# Designing a minibinder against Btr

The target is Btr, a helix-turn-helix transcriptional activator.

Target sequence: MKMPSYTFNSISKFHEHFGLPEPENPLFSINHNMNVNEDGNSGNIKKDEPISITNQFYAISLKNIISGELVYGRTKYDCSKGSLLFTAPGQTLTFQELVISSESYHITFHKDYLNGSSLFEKLKQYNFFNYHVNEALHLSPKEEELIKSIFQSIKMEYHNNQDEFSKDIILSHLETLLKYADRFYKRQFLNRKEINQALFTQFRTILEIYYRQNQLEEKGIPSVEWLASQLNISHRYMSDTIKAETGKTAIDQINLYLIEQAKNLLLTPNVSISETAYKLGFEYPQYFSRIFKKKVGLSPKQFIEKSQIN

The site combines a strand running from Phe95 to Ser101, a long loop that includes Ile45 to Asp48, and a largely aromatic patch formed by Tyr6, His17 and Phe18. The binder has 67 residues and meets the site with a helix and three strands, the third pairing with the target's strand.

Starting binder: SDDELREAFAFALRRFEEYVRKNGGSPPEEVTIIRSDEIVIIIFRFRDKNGEPLYFIKFFANERRRR

This is the structural model for those sequences.
């Protein structure tokens, strides 16, 4: 039951355990293909047991996974085409058995490598570092060719005796890669909408069930994290997909749903604005009133008055 | 131990042969064994039915680090 679990705080230790050459920089490495060194001593080797790896640094991997799983299964887009996977410090990947193509690239870096660069602050904007592994970016052949060329440029600079320009050049290529990943994820989200218009629809259905079960009043407004868990996807992936599909944030979509229910409740005779707010899970009725006015154009009081005059 | 490594290799080879039986492919062109204090990795380089190079990778925990 307890899966073997390993945590790597340094890129050098990670390289050692995976038989990779010593990194040329303690804060950044790039590897192409499975270049391995044999090392180690005897021990007890267990059969057919998954291994969990947790790295305390960032990673970007270009892989064609033909068979096997990294943690939490495969996406619908899992095919023979290249995939780009992003992981953040503290994320755990589980391995047991994999078949991959020989044209793999793997970048690792500590956040400290970015110190003093604009990318240090921008890194937070790239939510895909916190997606699940089955939410990887699936590249078309043209997209894969472009991404490979960027990896190759980074590799070339990494292996040239690094000088005062090298970090800035590597970071420029890295930022270009991240910007293209953003663009290609948006294409992937929109293709998902066309094939399976289900994510926003599933999101709405979960909200409807939550409301009908009286959970807004009992438990309050559901978090984006909770809704994502009901869909078995990462919070960040759901948020980005909802934004791409609808043009609005997940929070905005929750609020729009609540305001539509509020309109129906406010048309009930002898209605209380405060009771309506509490019924919809708002802790503070004045907060409800602000959101209502922002979305509807009238305060709840004005909305009731307009309805009752006629 | 050498016996446990032989057993792990035999198991990995059986899994590889099952993969090739189901999906097609060549015998291994190269076999690599990586042993560290915590992990053993067995890698078979081969070709798919179209001649494209692939790696079959099997991971094992190495209990030497237990204390």
């Amino acid at each position: 039951m307890k899966m073997p679990s390993y945590t790597f705080n340094s890129i050098s230790k990670f390289h050692e355990h995976f038989g990779l050459p010593e990194p040329e920089n303690p804060l950044f490495s790039i590897n192409h293909n499975m270049n391995v060194n044999e090392d180690g001593n005897s021990g007890n080797i267990k059969k057919d047991e998954p291994i969990s790896i947790t790295n305390q640094f960032y990673a970007i991997s270009l892989k064609n996974i033909i068979s096997g799983e990294l943690v939490y299964g495969r996406t619908k887009y899992d095919c023979s085409k290249g995939s780009l996977l992003f992981t953040a410090p503290g994320q755990t990947l589980t391995f047991q058995e994999l078949v991959i193509s020989s044209e793999s690239y793997h970048i690792t870096f500590h956040k400290d490598y970015l110190n003093g660069s604009s990318l240090f602050e921008k890194l937070k904007q790239y939510n895909f570092f916190n997606y699940h592994v089955n939410e990887a970016l699936h590249l078309s052949p043209k997209e894969e060719e472009l991404i490979k060329s960027i990896f190759q440029s980074i590799k070339m600079e990494y292996h040239n005796n690094q000088d005062e320009f090298s970090k800035d050049i590597i970071l420029s290529h890295l930022e270009t890669l991240l910007k293209y990943a953003d663009r290609f994820y948006k294409r992937q989200f929109l293709n998902r909408k066309e094939i399976n218009q289900a994510l926003f629809t599933q999101f709405r259905t979960i909200l409807e069930i939550y409301y009908r079960q009286n959970q807004l009043e009992e438990k309050g407004i559901p978090s984006v994290e909770w809704l994502a868990s009901q869909l078995n996807i990462s919070h960040r992936y759901m948020s980005d997909t909802i934004k791409a599909e609808t043009g609005k944030t997940a929070i905005d979509q929750i609020n729009l749903y609540l305001i539509e229910q509020a309109k129906n409740l406010l048309l009930t005779p002898n209605v209380s604005i405060s009771e309506t707010a509490y019924k919809l899970g708002f802790e503070y009725p004045q907060y409800f009133s602000r959101i209502f006015k922002k979305k509807v154009g009238l305060s709840p009081k004005q909305f009731i008055e307009k309805s009752q005059i006629n | 131990s050498d016996d446990e490594l032989r057993e792990a290799f035999a198991f990995a080879l059986r899994r590889f042969e099952e993969y090739v039986r189901k999906n097609g492919g060549s015998p291994p062109e190269e076999v690599t064994i990586i042993r560290s204090d915590e992990i053993v990795i067995i890698i078979f380089r081969f070709r798919d039915k179209n001649g494209e190079p692939l790696y079959f990778i099997k991971f094992f925990a190495n209990e030497r680090r237990r204390r």

Every structure and outcome here is a computational prediction, and none is a laboratory measurement. Each step makes replacements in the incumbent, the best design so far, and is judged against it.

## Step 1: phenylalanine 59 to isoleucine, alanine 61 to tyrosine

Together, these replacements are predicted to be severely damaging. In the incumbent, Phe59 rests against the target's Phe95, Gln96 and Leu98, and Ala61 against its Pro4. The variant has no reliable placement on the target. Losing one ring or crowding in another could be responsible.

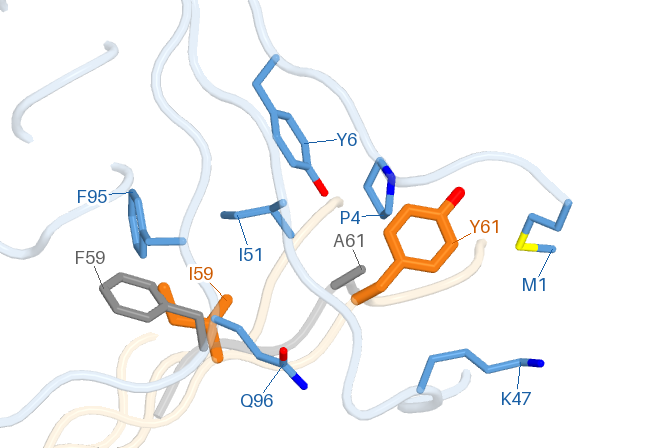
Positions 59 and 61 near the target's Pro4, Tyr6 and Phe95, with old side chains gray, new ones orange and target residues blue. Throughout, dashed lines are the polar contacts of just the one model drawn; a bond that most other predictions lack is treated as absent in the text.

## Step 2: tyrosine 55 to glutamate, phenylalanine 59 to isoleucine

Predicted binding is reduced. Glu55 keeps the tyrosine's contacts with the target's Ile100 and Ser102. Ile59 retains Phe95 and reaches Ile51, but no longer lies against Gln96 or Leu98. A branched side chain may fill this space less well than a flat ring, though neither replacement is tested alone.

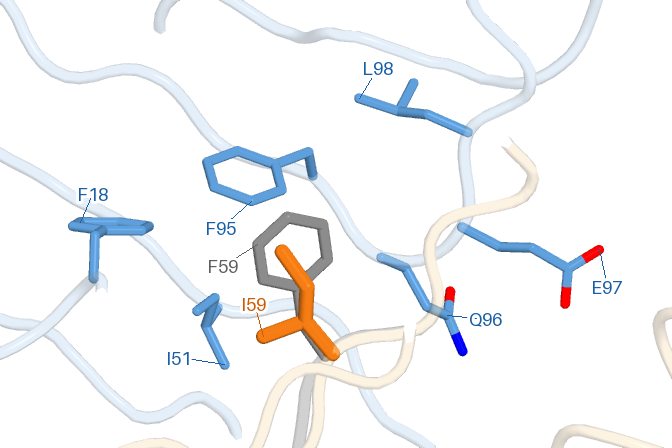
Phenylalanine 59 to isoleucine, near the target's Ile51, Phe95 and Leu98.

## Step 3: alanine 61 to glutamate

The modelled interaction gets weaker. Glu61, on the third strand, adds a salt bridge to the target's Lys46 and a hydrogen bond to Tyr6. However, the binder's Ile34 leaves Phe18 and its Ile39 leaves Tyr6. The larger side chain may disturb hydrophobic packing that is worth more than the new polar bonds.

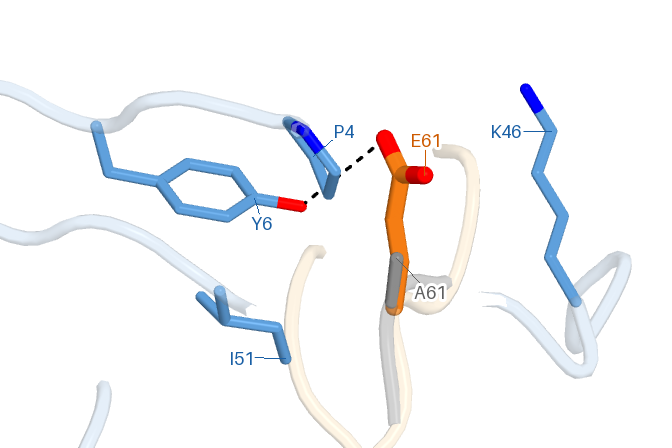
Alanine 61 to glutamate, near the target's Pro4, Tyr6 and Lys46.

## Step 4: tyrosine 19 to tryptophan, tyrosine 55 to glutamate

The modelled interface improves, and this design becomes the incumbent. On the helix, Trp19 keeps the target's Val99, reaches Ile66 and hydrogen-bonds to Ser67, which the tyrosine only touched. Indole offers both a broad surface and a hydrogen-bond donor. Glu55 preserves the existing contacts, and the binder's Glu7 gains a salt bridge to Lys47. Tryptophan is a plausible cause, but the gain belongs to the pair.

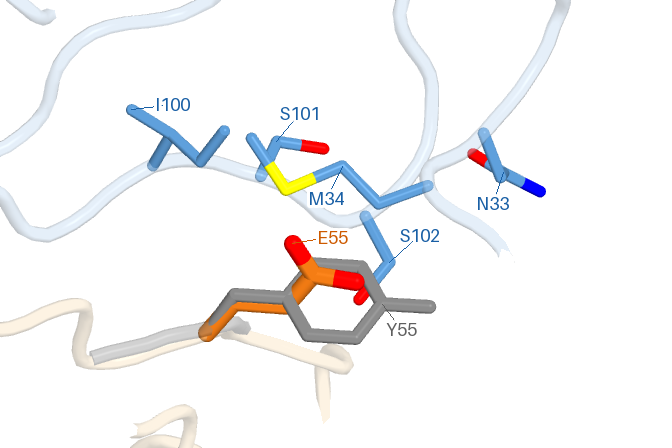
Tyrosine 55 to glutamate, beside the target's Ile100, Ser101 and Ser102.

## Step 5: glutamate 7 to glutamine, arginine 66 to glutamate

The pair is predicted to be tolerated, and the incumbent stays. Neutral Gln7 gives up the salt bridge to the target's Lys47, while binder position 66 makes no lasting contact in either form. That bridge seems dispensable, although one regained between the binder's Lys58 and the target's Glu97 may compensate.

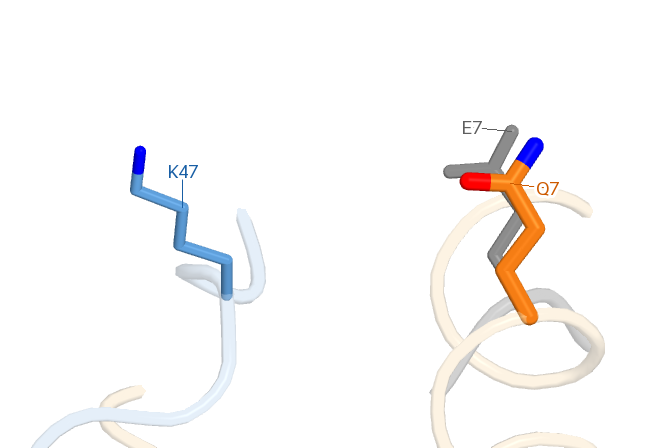
Glutamate 7 to glutamine, beside the target's Lys47.

## Step 6: arginine 35 to tyrosine

Predicted binding falls. Arg35, on the first strand, touches the target's Gly40 and hydrogen-bonds to the backbone of Asn41. Tyrosine keeps only the Gly40 contact. A flexible, positively charged donor probably suits this acidic, polar loop better than a rigid ring.

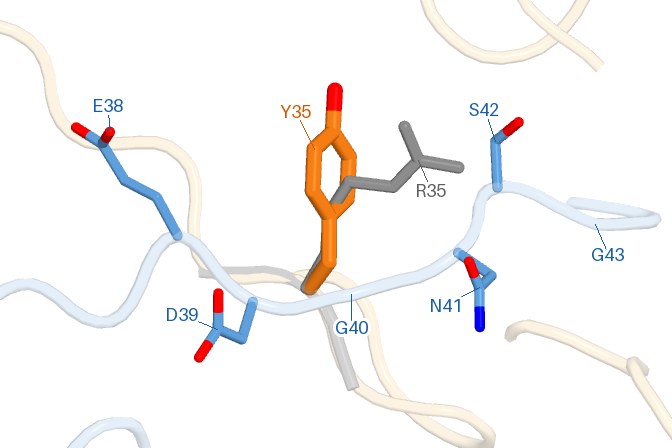
Arginine 35 to tyrosine, along the target's loop from Glu38 to Gly43.

## Step 7: serine 36 to arginine, asparagine 62 to histidine

The modelled interface deteriorates. Both loop residues gain contacts: Arg36 bonds to the backbone of the target's Glu16 and Asn37, and His62 to that of Gly43, which asparagine only grazed. Meanwhile the binder's Ile34 loses Phe18 and Gly19, and its Ile39 loses Tyr6. As in step 3, polar gains seem not to repay lost packing.

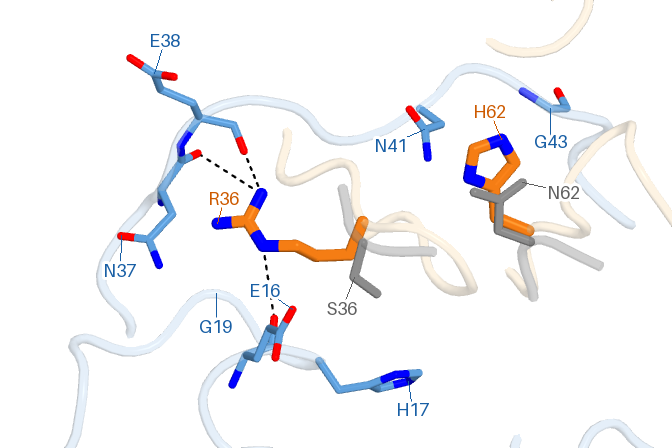
Serine 36 to arginine and asparagine 62 to histidine, near the target's Glu16, His17, Asn37 and Gly43.

## Step 8: isoleucine 34 to glutamine, isoleucine 39 to serine

The modelled interaction becomes much weaker. Between them, the isoleucines cover the target's Tyr6, His17, Phe18, Gly19 and Ile51. Gln34 bonds to the Phe18 backbone and Ser39 to His17, but packing against Tyr6, Phe18 and Ile51 disappears. This patch appears to need nonpolar partners.

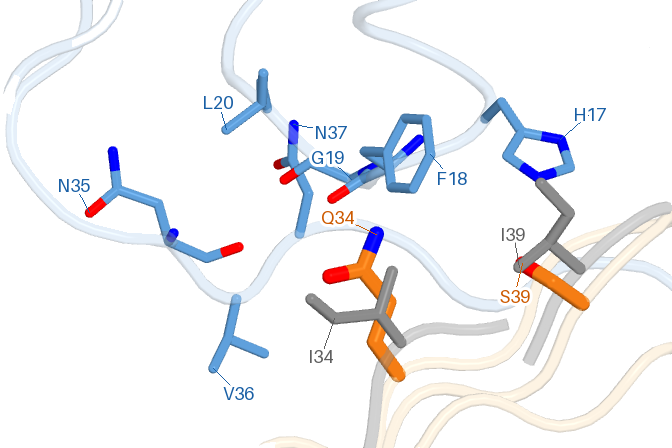
Isoleucine 34 to glutamine and isoleucine 39 to serine, near the target's His17, Phe18 and Gly19.

## Step 9: phenylalanine 56 to glutamate

Predicted binding drops sharply. Phe56, on the third strand, lies against the target's Glu97 and Val99, whereas the variant finds no dependable pose. Glutamate presumably both removes hydrophobic cover from Val99 and repels Glu97.

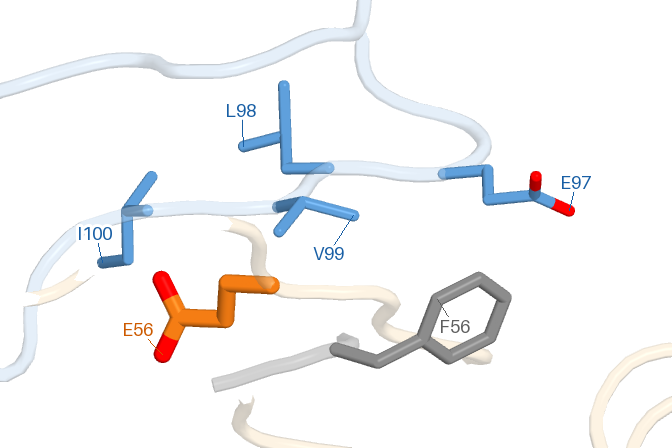
Phenylalanine 56 to glutamate, overlaid on the incumbent's pose beside the target's Glu97 and Val99.

## Step 10: isoleucine 33 to leucine, asparagine 62 to tyrosine

These replacements are predicted to be damaging. Binder position 33 only skims the target, before and after. Tyr62 adds a hydrogen bond to the target's Asn41 and firmer contact with Gly43 and Ile45, yet the binder's Ile34 and Ile39 lose the same partners as in step 7. A ring at 62 may shift the binder, although both steps carry another replacement.

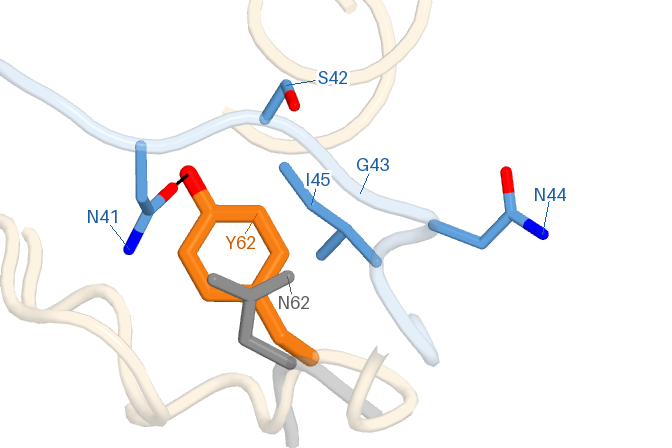
Asparagine 62 to tyrosine, near the target's Asn41, Gly43 and Ile45.

## Step 11: tryptophan 19 to tyrosine, alanine 61 to proline

The modelled interaction weakens. Returning to Tyr19 forfeits the target's Ile66 and the hydrogen bond to Ser67. Pro61 keeps its backbone bond to Lys46 and reaches Glu49 and Ile51, but the binder's Glu7 and Phe60 leave Lys47. Either the smaller ring or proline's constrained backbone could account for the loss.

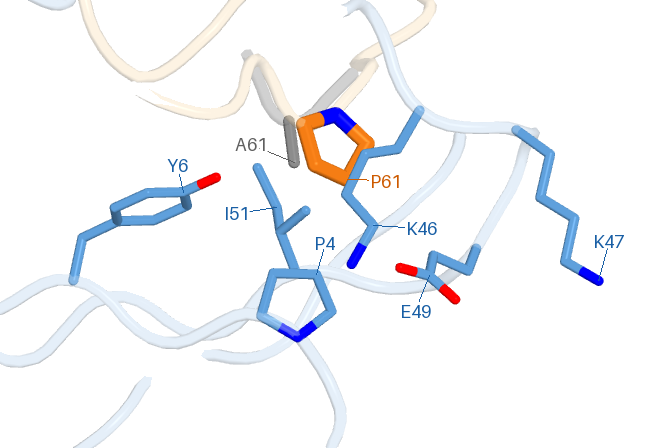
Alanine 61 to proline, near the target's Pro4, Lys46, Glu49 and Ile51.

## Step 12: glutamate 55 to aspartate

Predicted binding is essentially unchanged, so Glu55 stays. Aspartate adds a hydrogen bond to the target's Ser102 and keeps the backbone pairing with Ile100. That pairing survives with tyrosine and both acids, suggesting that this position works mainly through its backbone.

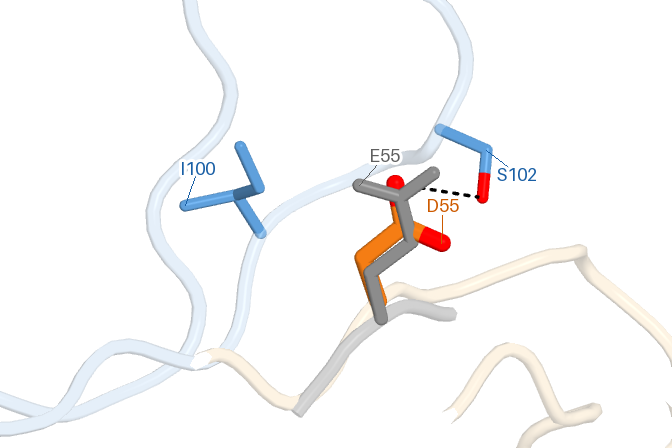
Glutamate 55 to aspartate, beside the target's Ile100 and Ser102.

## Step 13: alanine 8 to leucine, glutamate 38 to aspartate

The modelled interface deteriorates greatly. Asp38 keeps the glutamate's contacts with the target's Tyr6 and His17. Leu8 presses on Ile45, which alanine only brushed, while the binder's Glu4 and Leu5 lose their hold on Asn44 and Ile45. Leucine may wedge the helix away from this loop, but the shorter acid could also contribute.

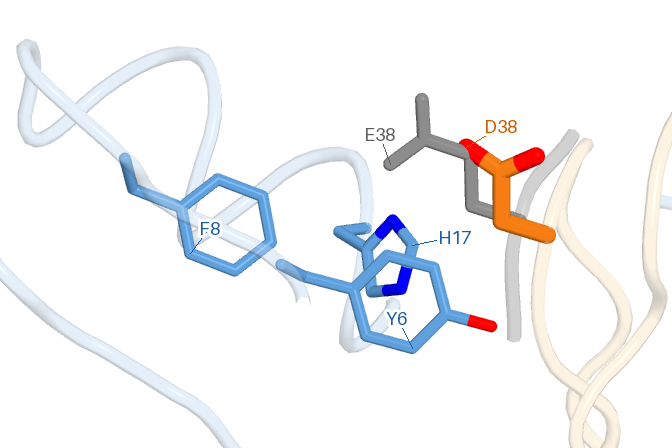
Glutamate 38 to aspartate, near the target's Tyr6, Phe8 and His17.

## Step 14: isoleucine 34 to valine, glutamate 38 to leucine

This pair is predicted to be advantageous and gives the new incumbent. Leu38, in a binder loop, keeps the target's Tyr6 and His17 and also reaches Phe8. Val34 stays nonpolar and retains Gly19, though it loses Phe18. Leucine probably suits these aromatic neighbors better than an acid does, but the two effects are not separated.

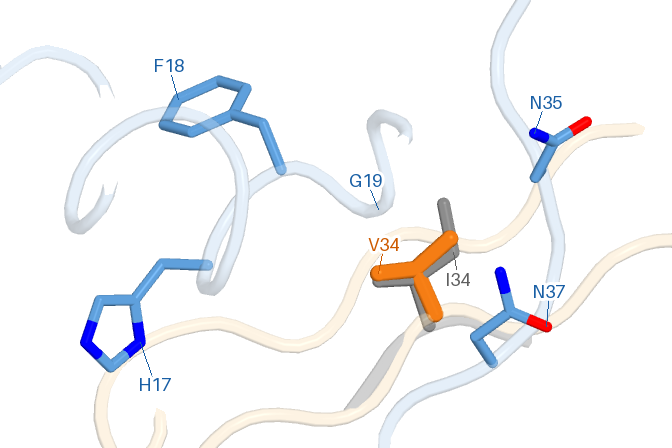
Isoleucine 34 to valine, near the target's Phe18 and Gly19.

## Step 15: phenylalanine 60 to tyrosine

The modelled interaction is about as strong as before, and Phe60 is retained. Tyr60, on the third strand, still rests on the target's Ile45 but loses Lys47. The added hydroxyl finds no bonding partner on the target and brings no evident benefit.

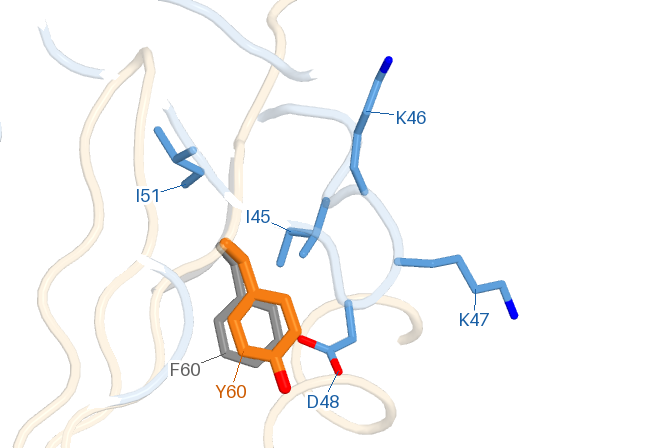
Phenylalanine 60 to tyrosine, near the target's Ile45 and Lys47.

## Step 16: lysine 58 to arginine

Predicted binding is improved, making this the incumbent. Lys58 touches the target's Glu97 and bonds to the Gln96 backbone. Arg58 instead forms salt bridges with both Asp48 and Glu97 and bonds to the Lys47 backbone, while the binder's Val34 picks up Phe18. The broad guanidinium group probably spans the target's loop and strand better than lysine's compact amino group.

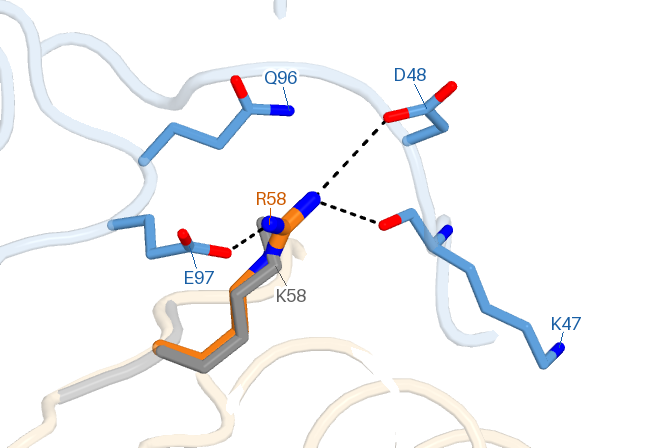
Lysine 58 to arginine, among the target's Lys47, Asp48, Gln96 and Glu97.

## What Btr wants from a binder

The best design comes from step 16 and carries Trp19, Val34, Leu38, Glu55 and Arg58. Its interface is confidently modelled, and its predicted binding is far better than that of the starting binder.

Final binder: SDDELREAFAFALRRFEEWVRKNGGSPPEEVTIVRSDLIVIIIFRFRDKNGEPLEFIRFFANERRRR

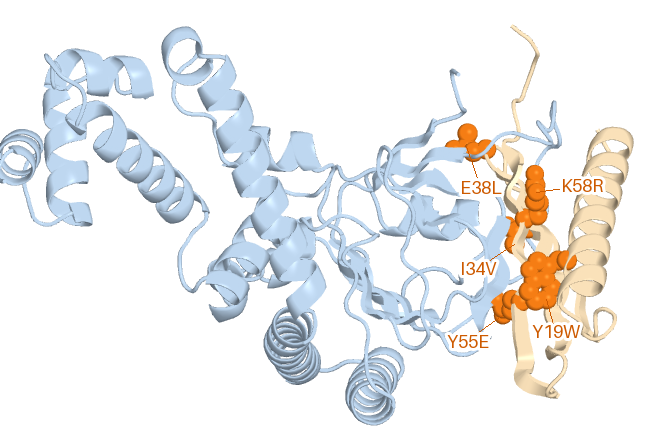
The final complex, with the target pale blue, the binder pale orange and side chains that differ from the start as orange spheres.

The predictions favor a third strand paired with the target's backbone from Gln96 to Ser102. It carries phenylalanine at 56 against Val99, phenylalanine at 59 against Phe95, and arginine at 58 between Asp48 and Glu97. Position 55 accepts either acid, and 60 either phenylalanine or tyrosine. They also favor nonpolar binder residues at 34, 38 and 39 over the target's aromatic patch, tryptophan at 19 near Val99 and Ser67, and arginine at 35 beside the acidic loop.

The predictions argue against an acid at binder position 56 or 61, and against tyrosine at 35. With less certainty, because the replacements came in pairs, they discourage polar residues at 34 and 39 and added bulk at 8, 36 and 62. Across these models, an extra hydrogen bond or salt bridge does not make up for disturbed hydrophobic packing.